The target is a C2 domain-containing protein from Triplophysa.

Target sequence: MAFLYDVRLAFLVMLMLAQHLELTSAGVRVTGLRAENLSGADPSGNQADAYVKVNCNGVFRSMTEHRTDTDDPQWSAEFIIKNCEVGDTLALEVWDKDLIFDDHLYTCIIELKSGSYRITCPNKYYGTLYFDYIMF

Starting binder sequence: VSERERIIEKMERAAYLFSIYFAMKQKKRKQMRDLADYVTKKEENGDYDGEDEDDKEFKRLANQARYLKKILTSLYFLYQALAAQL

The two are predicted to dock like this:
């Protein structure tokens, strides 16, 4: 039985290898994005219109929708970030949306570890960011 | 000098001033982030005992940044209003 008769098998093996390569791509899933007291020390009284930018190794990957007029936002956005692996740096930048130019409040920086984690990222003046991540 | 040329000159001055005040605001924002990071790390280590002075400095920087933001907003809308006359 020559390999010529097994063209269907060869094609299926190629598809399985392609799927396996895609399935073996390392990545991180980020969920449960929320924050508390984002401008609690700011006496001006304006609430944030906050959103989060997610970077891996200094490269922008995704961002949330903004949440209007709240210092305690919860974001519905969830991210699957491929090619962001154990040992890589995940940086979540908290931003306040403005009419002209947005303001960077602070950045939560973590080194990704194998497994599943719940992260608390405090800041004295800009509040606390919470999120979950799982490596795959 | 035509009216169009006068409007363009005013727009150029507004853009120039905007660039200067924007750089000043970004400097204040960076100082605020750096102070916040510093205090956060000190508190995590149990070493922090300068809370009142750092809080005053952060509020001072925040007030300056808000004032600069008001100037920038005014320059932005002035530029847009001038552009609409062309």
């Amino acid at each position: 039985m020559a390999f010529l008769y097994d063209v269907r098998l060869a094609f299926l093996v190629m598809l399985m290898l392609a799927q396996h390569l895609e399935l073996t791509s390392a990545g991180v899933r980020v969920t449960g994005l929320r924050a508390e007291n984002l401008s609690g020390a700011d006496p001006s009284g304006n609430q944030a219109d906050a959103y989060v930018k997610v970077n891996c190794n200094g490269v922008f990957r995704s961002m949330t929708e903004h949440r209007t007029d709240t210092d305690d936002p919860q974001w519905s956005a969830e991210f699957i970030i491929k090619n962001c692996e154990v040992g890589d740096t995940l940086a979540l930048e908290v931003w306040d949306k403005d009419l002209i130019f947005d303001d960077h409040l602070y950045t939560c920086i973590i080194e990704l570890k194998s497994g599943s984690y719940r992260i608390t990222c405090p800041n004295k003046y800009y509040g606390t960011l919470y999120f979950d991540y799982i490596m795959f | 000098v035509s009216e169009r040329e006068r409007i363009i000159e005013k727009m150029e001055r507004a853009a120039y001033l905007f660039s200067i005040y924007f750089a000043m605001k970004q400097k204040k924002r960076k100082q605020m982030r750096d102070l916040a990071d510093y205090v956060t790390k000190k508190e995590e280590n149990g070493d922090y005992d300068g809370e009142d002075e750092d809080d005053k400095e952060f509020k001072r920087l925040a007030n300056q940044a808000r004032y600069l933001k008001k100037i920038l907003t005014s320059l932005y809308f002035l530029y847009q209003a001038l552009a609409a006359q062309l």

Every structure and every verdict on binding here comes from computed predictions, not from measurement.

The first trial makes the change A36G in the binder. What happens to predicted binding is that it goes up. Ala36, in the binder's first helix, rests against the target's Tyr125 and Tyr126, whereas glycine only grazes the stretch from Asn123 to Tyr125. Some polar links elsewhere disappear, but the binder's Arg29 gains a hydrogen bond to Tyr126 and its Thr40 reaches the target's Pro122. Removing the methyl group perhaps lets the helix settle more comfortably. This variant becomes the reference, the design to beat.

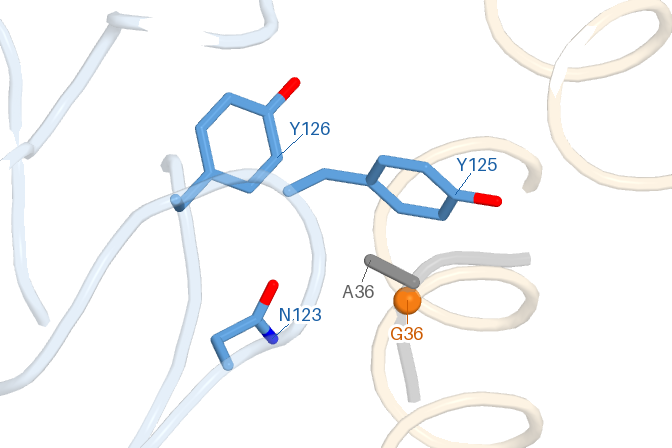
The binder's A36G is shown with the target's Asn123, Tyr125 and Tyr126, with the old side chain gray, the new one orange and target residues blue. The close-ups each come from a single predicted structure, whose polar contacts are dashed; the text goes by what most predictions agree on, which may be fewer bonds.

The next trial is Q80M, in the second helix. The variant is likely to bind about as well as the reference. Neither side chain makes lasting contact with the target, so the added hydrophobicity presumably has nothing to work on. The reference stands.

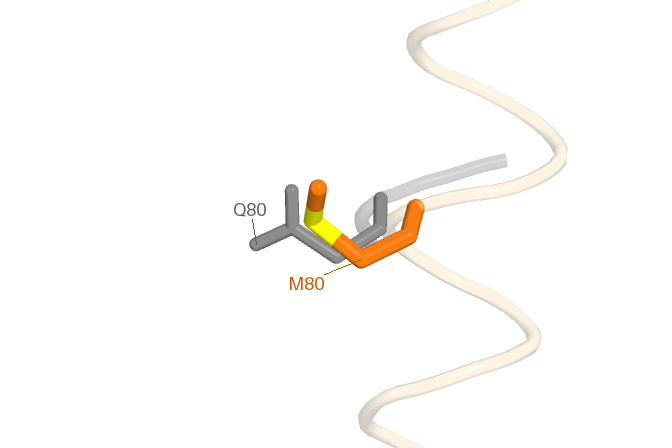
Q80M is shown with no target residue close enough to draw.

Together, F18D, L72K, Y76W and F77M may render the binder far less potent at binding, and they are dropped. The original side chains meet a hydrophobic target loop: Phe18 and Leu72 touch its Phe101, Tyr76 its Ile100, and Phe77, lightly, its Leu99. The variant cannot be placed reliably on the target. Burying charges against Phe101 is a plausible cause, though no change is tested alone.

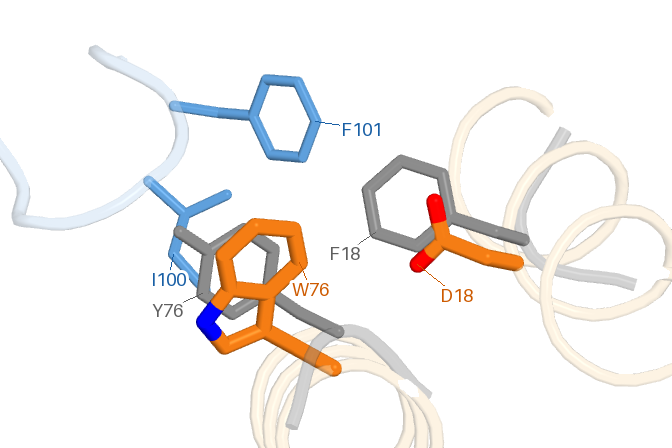
F18D and Y76W are shown with the target's Ile100 and Phe101.

Here M32F, T40N and E44M lower predicted binding sharply, and are discarded. The binder's Met32 and Glu44 are marginal contacts, but its Thr40 lies against the target's Pro122 and Asn123 and hydrogen-bonds to the Lys124 backbone. Asparagine may fit that site poorly, or Phe32 may crowd the target's Tyr126. Without a dependable model of the complex, we cannot tell.

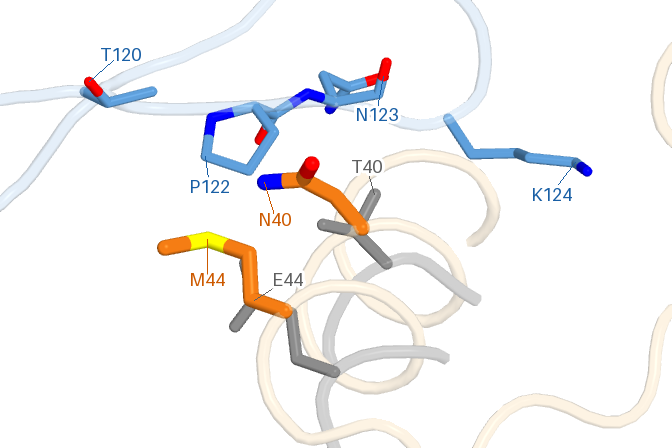
T40N and E44M, overlaid on the reference pose, are shown with the target's Pro122, Asn123 and Lys124.

The variant with F18N, E43R, E44M and F58A is, as modelled, seemingly a much weaker binder, and is not kept. Its position on the target is uncertain. It gives up the binder's Phe18 ring against the target's Phe101, and its Phe58 ring against Ala41, Tyr125 and Tyr126. Arg43 also puts a positive charge where glutamate paired with the target's Lys124. Any of these could contribute.

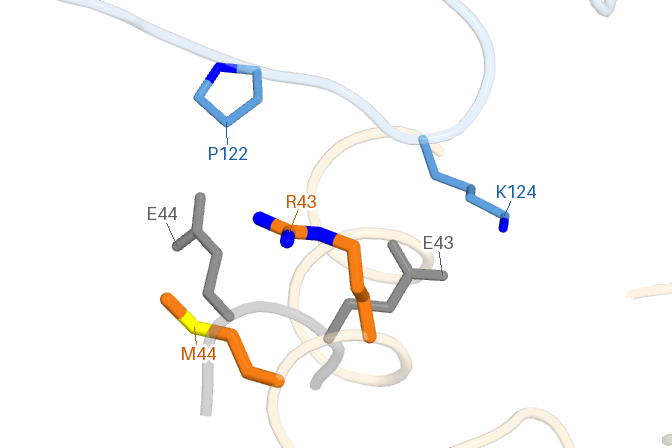
E43R and E44M, overlaid on the reference pose, are shown with the target's Pro122 and Lys124.

With K25H, R29M and Y76F, what happens to predicted binding is that it rises. His25 stays against the target's Phe101 but lacks lysine's salt bridge to Asp103. Met29 keeps contact with Asp103 while losing the hydrogen bond to Tyr126, and Phe76 still covers Ile100. Meanwhile, the binder's Lys69 gains a salt bridge to Asp103 and a hydrogen bond to the Phe101 backbone, and its Asp55 regains a backbone hydrogen bond to Tyr125. Removing neighboring positive charges may make room for Lys69. The set carries forward as the new reference.

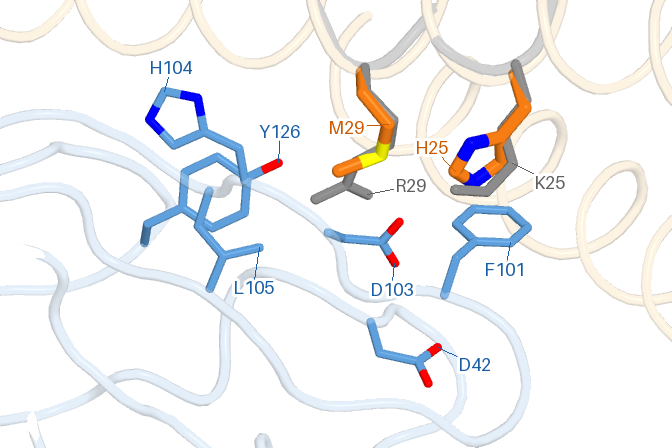
R29M and K25H are shown with the target's Phe101, Asp103 and Tyr126.

A variant carrying R33K, E43D and L72W is likely to bind far less avidly than the reference, and is set aside. No trustworthy complex emerges. The binder's Arg33 lies along the target's His104 and Leu105 and hydrogen-bonds to the His104 backbone. Lysine keeps the charge but lacks arginine's flat, hydrogen-bonding end. The shorter Asp43 and the bulkier Trp72, facing the target's Lys124 and Phe101 respectively, are also suspects.

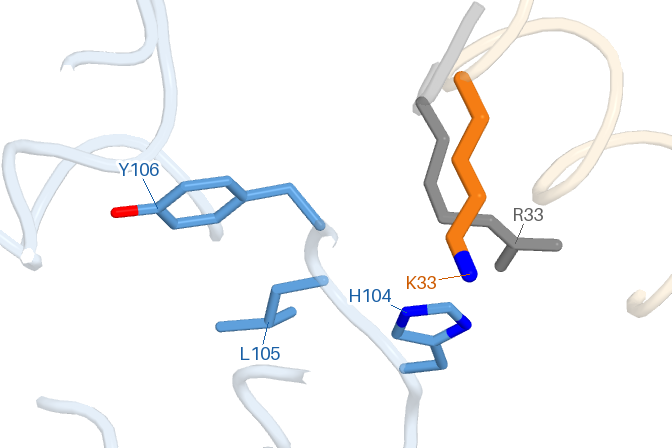
R33K, overlaid on the reference pose, is shown with the target's His104, Leu105 and Tyr106.

The changes M32V, R33A, E44R and D55P may leave the binder much less potent at binding, so the reference stays. Again the placement is unreliable. Ala33 is too short to do arginine's job. Pro55 removes a side chain that hydrogen-bonds to the target's Tyr125, and could also distort the second helix.

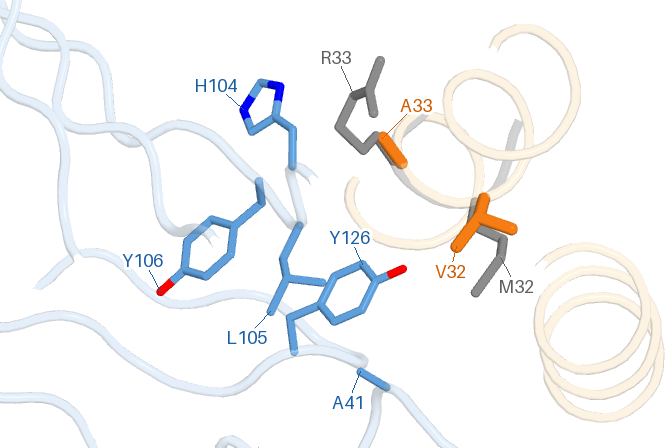
R33A and M32V, overlaid on the reference pose, are shown with the target's Ala41, His104, Leu105 and Tyr126.

In this trial E43Q, E44N and F76Y keep predicted binding steady, and are not adopted. Gln43 loses the salt bridge to the target's Lys124, Asn44 merely brushes Pro122 as glutamate did, and either ring at binder position 76 covers Ile100. That salt bridge thus looks dispensable, perhaps because exposed charges already interact well with water.

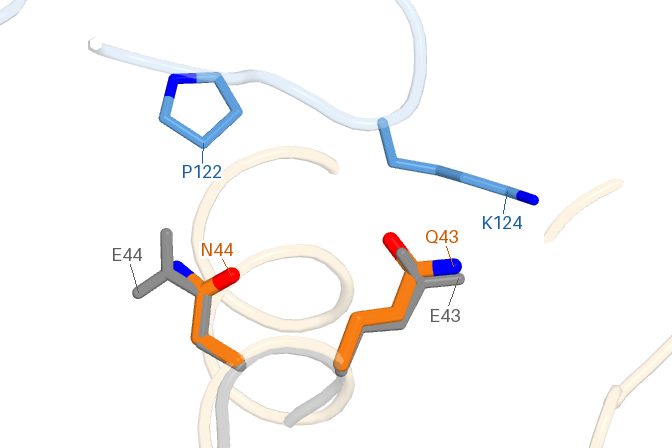
E43Q and E44N are shown with the target's Pro122 and Lys124.

Modelled with the target, the V39A, D52E, R66W and F76Y variant is seemingly a stronger binder. Arg66 only skims the target's Asp42 and Ser44, whereas Trp66 settles against Pro43, and aromatic rings stack well on proline. Ala39 retains valine's contacts with the target's Lys124 and Tyr125, Tyr76 stays on Ile100, and Glu52 makes no lasting contact. The binder's Glu51 also comes to rest against Lys124. Tryptophan is an appealing explanation, but the credit belongs to the set, which becomes the reference.

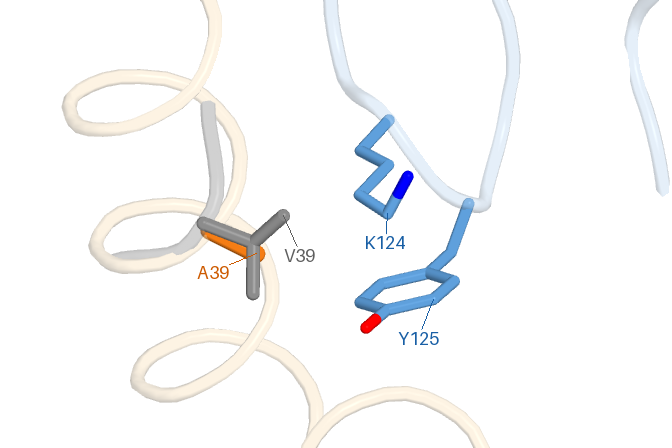
V39A is shown with the target's Lys124 and Tyr125.

Under M29K, T40A, W66Q and Y76F, what happens to predicted binding is that it falls steeply. Ala40 cannot hydrogen-bond to the target's Lys124 backbone, and Gln66 hardly reaches Pro43. Lys29 gains a hydrogen bond to the target's Tyr126 but leaves Ala41, while the binder's Lys69 loses its bond to the Phe101 backbone. Fresh contacts elsewhere apparently cannot compensate, and the reference is retained.

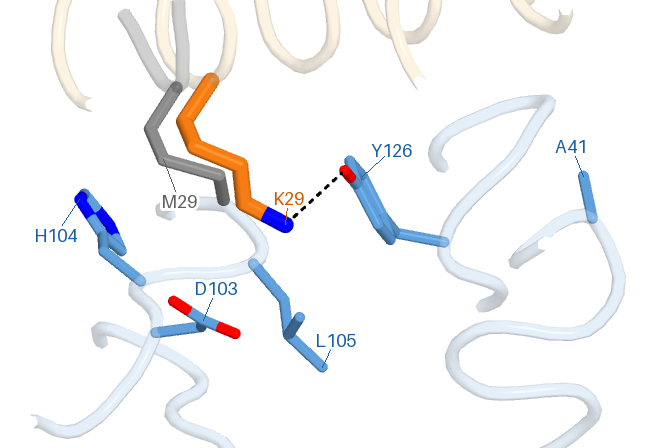
M29K is shown with the target's Ala41, Asp103 and Tyr126.

The E43G, E44D and A62L variant is expected to bind about as well as the reference, which remains. Gly43 abandons the target's Lys124, Asp44 stays peripheral, and Leu62 makes fuller contact than alanine with the target's Ala41, Asp42 and Pro43. The gain and loss may cancel, or both may be minor.

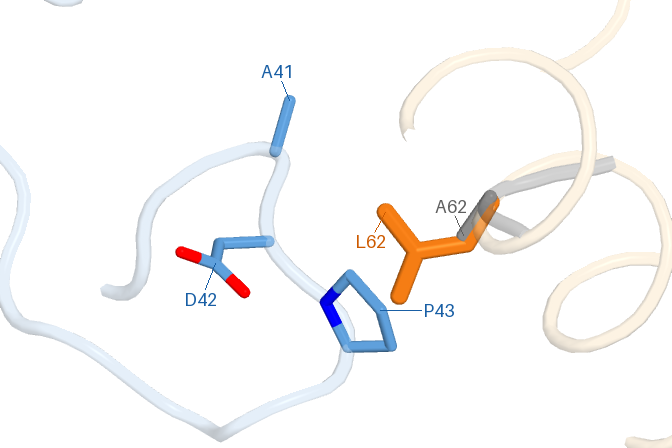
A62L is shown with the target's Ala41, Asp42 and Pro43.

Combining H25V, R33M and W66F may make the binder far less potent at binding, and the set is rejected. The complex cannot be modelled with confidence. Methionine is long like arginine, but its side chain cannot donate a hydrogen bond to the target's His104 backbone. Val25 and Phe66 also offer less surface to the target's Phe101 and Pro43, so Met33 cannot be blamed alone.

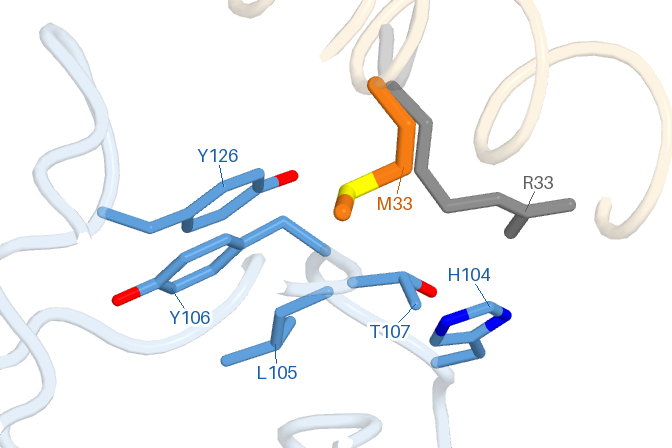
R33M, overlaid on the reference pose, is shown with the target's His104, Leu105 and Tyr106.

Here A39E, E43Q and A62V hold predicted binding level, leaving the reference in place. Glu39 touches the target's Lys124 and Tyr125 as alanine does, Gln43 touches Lys124 without a salt bridge, and Val62 meets Asp42 and Pro43. These positions appear accommodating.

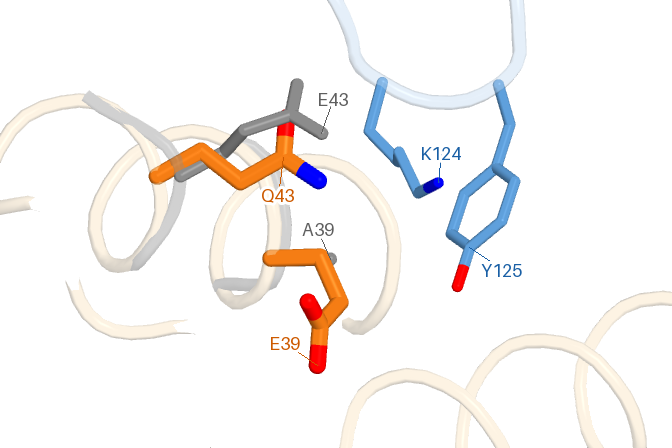
A39E and E43Q are shown with the target's Lys124 and Tyr125.

The L78R variant, in the modelled complex, is seemingly no different as a binder, and is not kept. Neither side chain engages the target, which probably explains why the new charge matters so little.

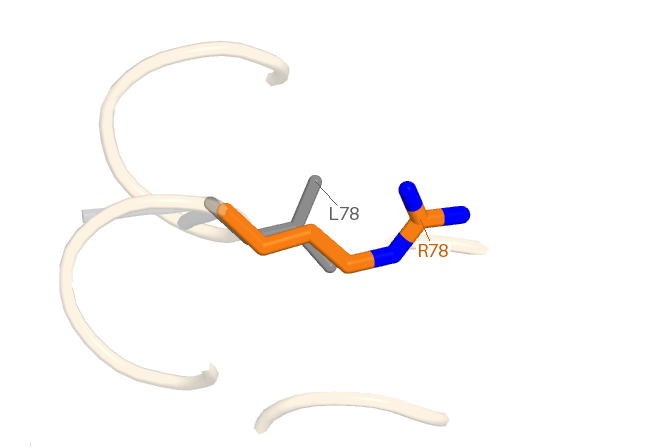
L78R is shown with no target residue close enough to draw.

With Q26F, D37L, D55S and F58Q, what happens to predicted binding is that it drops a long way. The binder shifts on the target, and its Phe26 and Leu37 find no stable partners. Ser55 touches the target's Tyr125 without aspartate's hydrogen bonds, and Gln58 only grazes Tyr126, where phenylalanine lay against both tyrosines. Loosening this grip plausibly causes the shift. The changes are dropped.

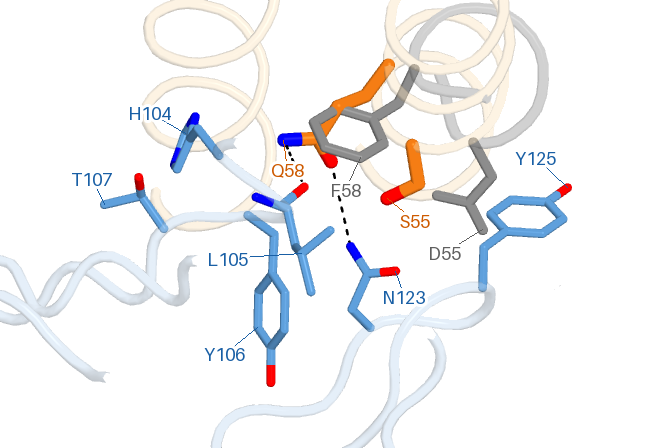
F58Q and D55S, with the reference overlaid on the new pose, are shown with target residues including Asn123 and Tyr125.

The best design overall carries K25H, R29M, A36G, V39A, D52E and R66W, and is predicted to bind far better than the start.

Final binder sequence: VSERERIIEKMERAAYLFSIYFAMHQKKMKQMRDLGDYATKKEENGDYDGEEEDDKEFKRLANQAWYLKKILTSLYFLYQALAAQL

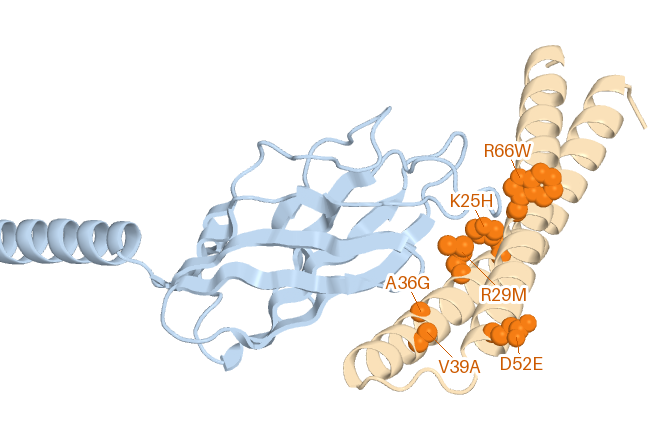
The final complex is shown with the target pale blue, the binder pale orange and the changed side chains as orange spheres.

The predictions favor aromatic and hydrophobic cover for the target's Leu99, Ile100 and Phe101, supplied by the binder's Phe18, Phe22, Leu72, Tyr76 and Phe77. Nearby, they favor uncharged His25 and Met29, with Lys69 pairing with the target's Asp98 and Asp103. Around the target's Pro122 to Tyr126, they favor glycine at binder position 36, hydrogen bonds from Thr40 and Asp55, and the ring of Phe58. The binder's Arg33 suits the target's strand from His104 to Tyr106, and its Trp66 suits Pro43. Apart from Gly36, these preferences are inferred from contacts and grouped changes.

Binder positions 39, 43, 44 and 62 tolerate several substitutions, while the changes at 78 and 80 make no predicted difference. The predictions argue against placing charges at 18 and 72, stripping rings from 18, 58 or 66, and replacing Arg33, Thr40 or Asp55.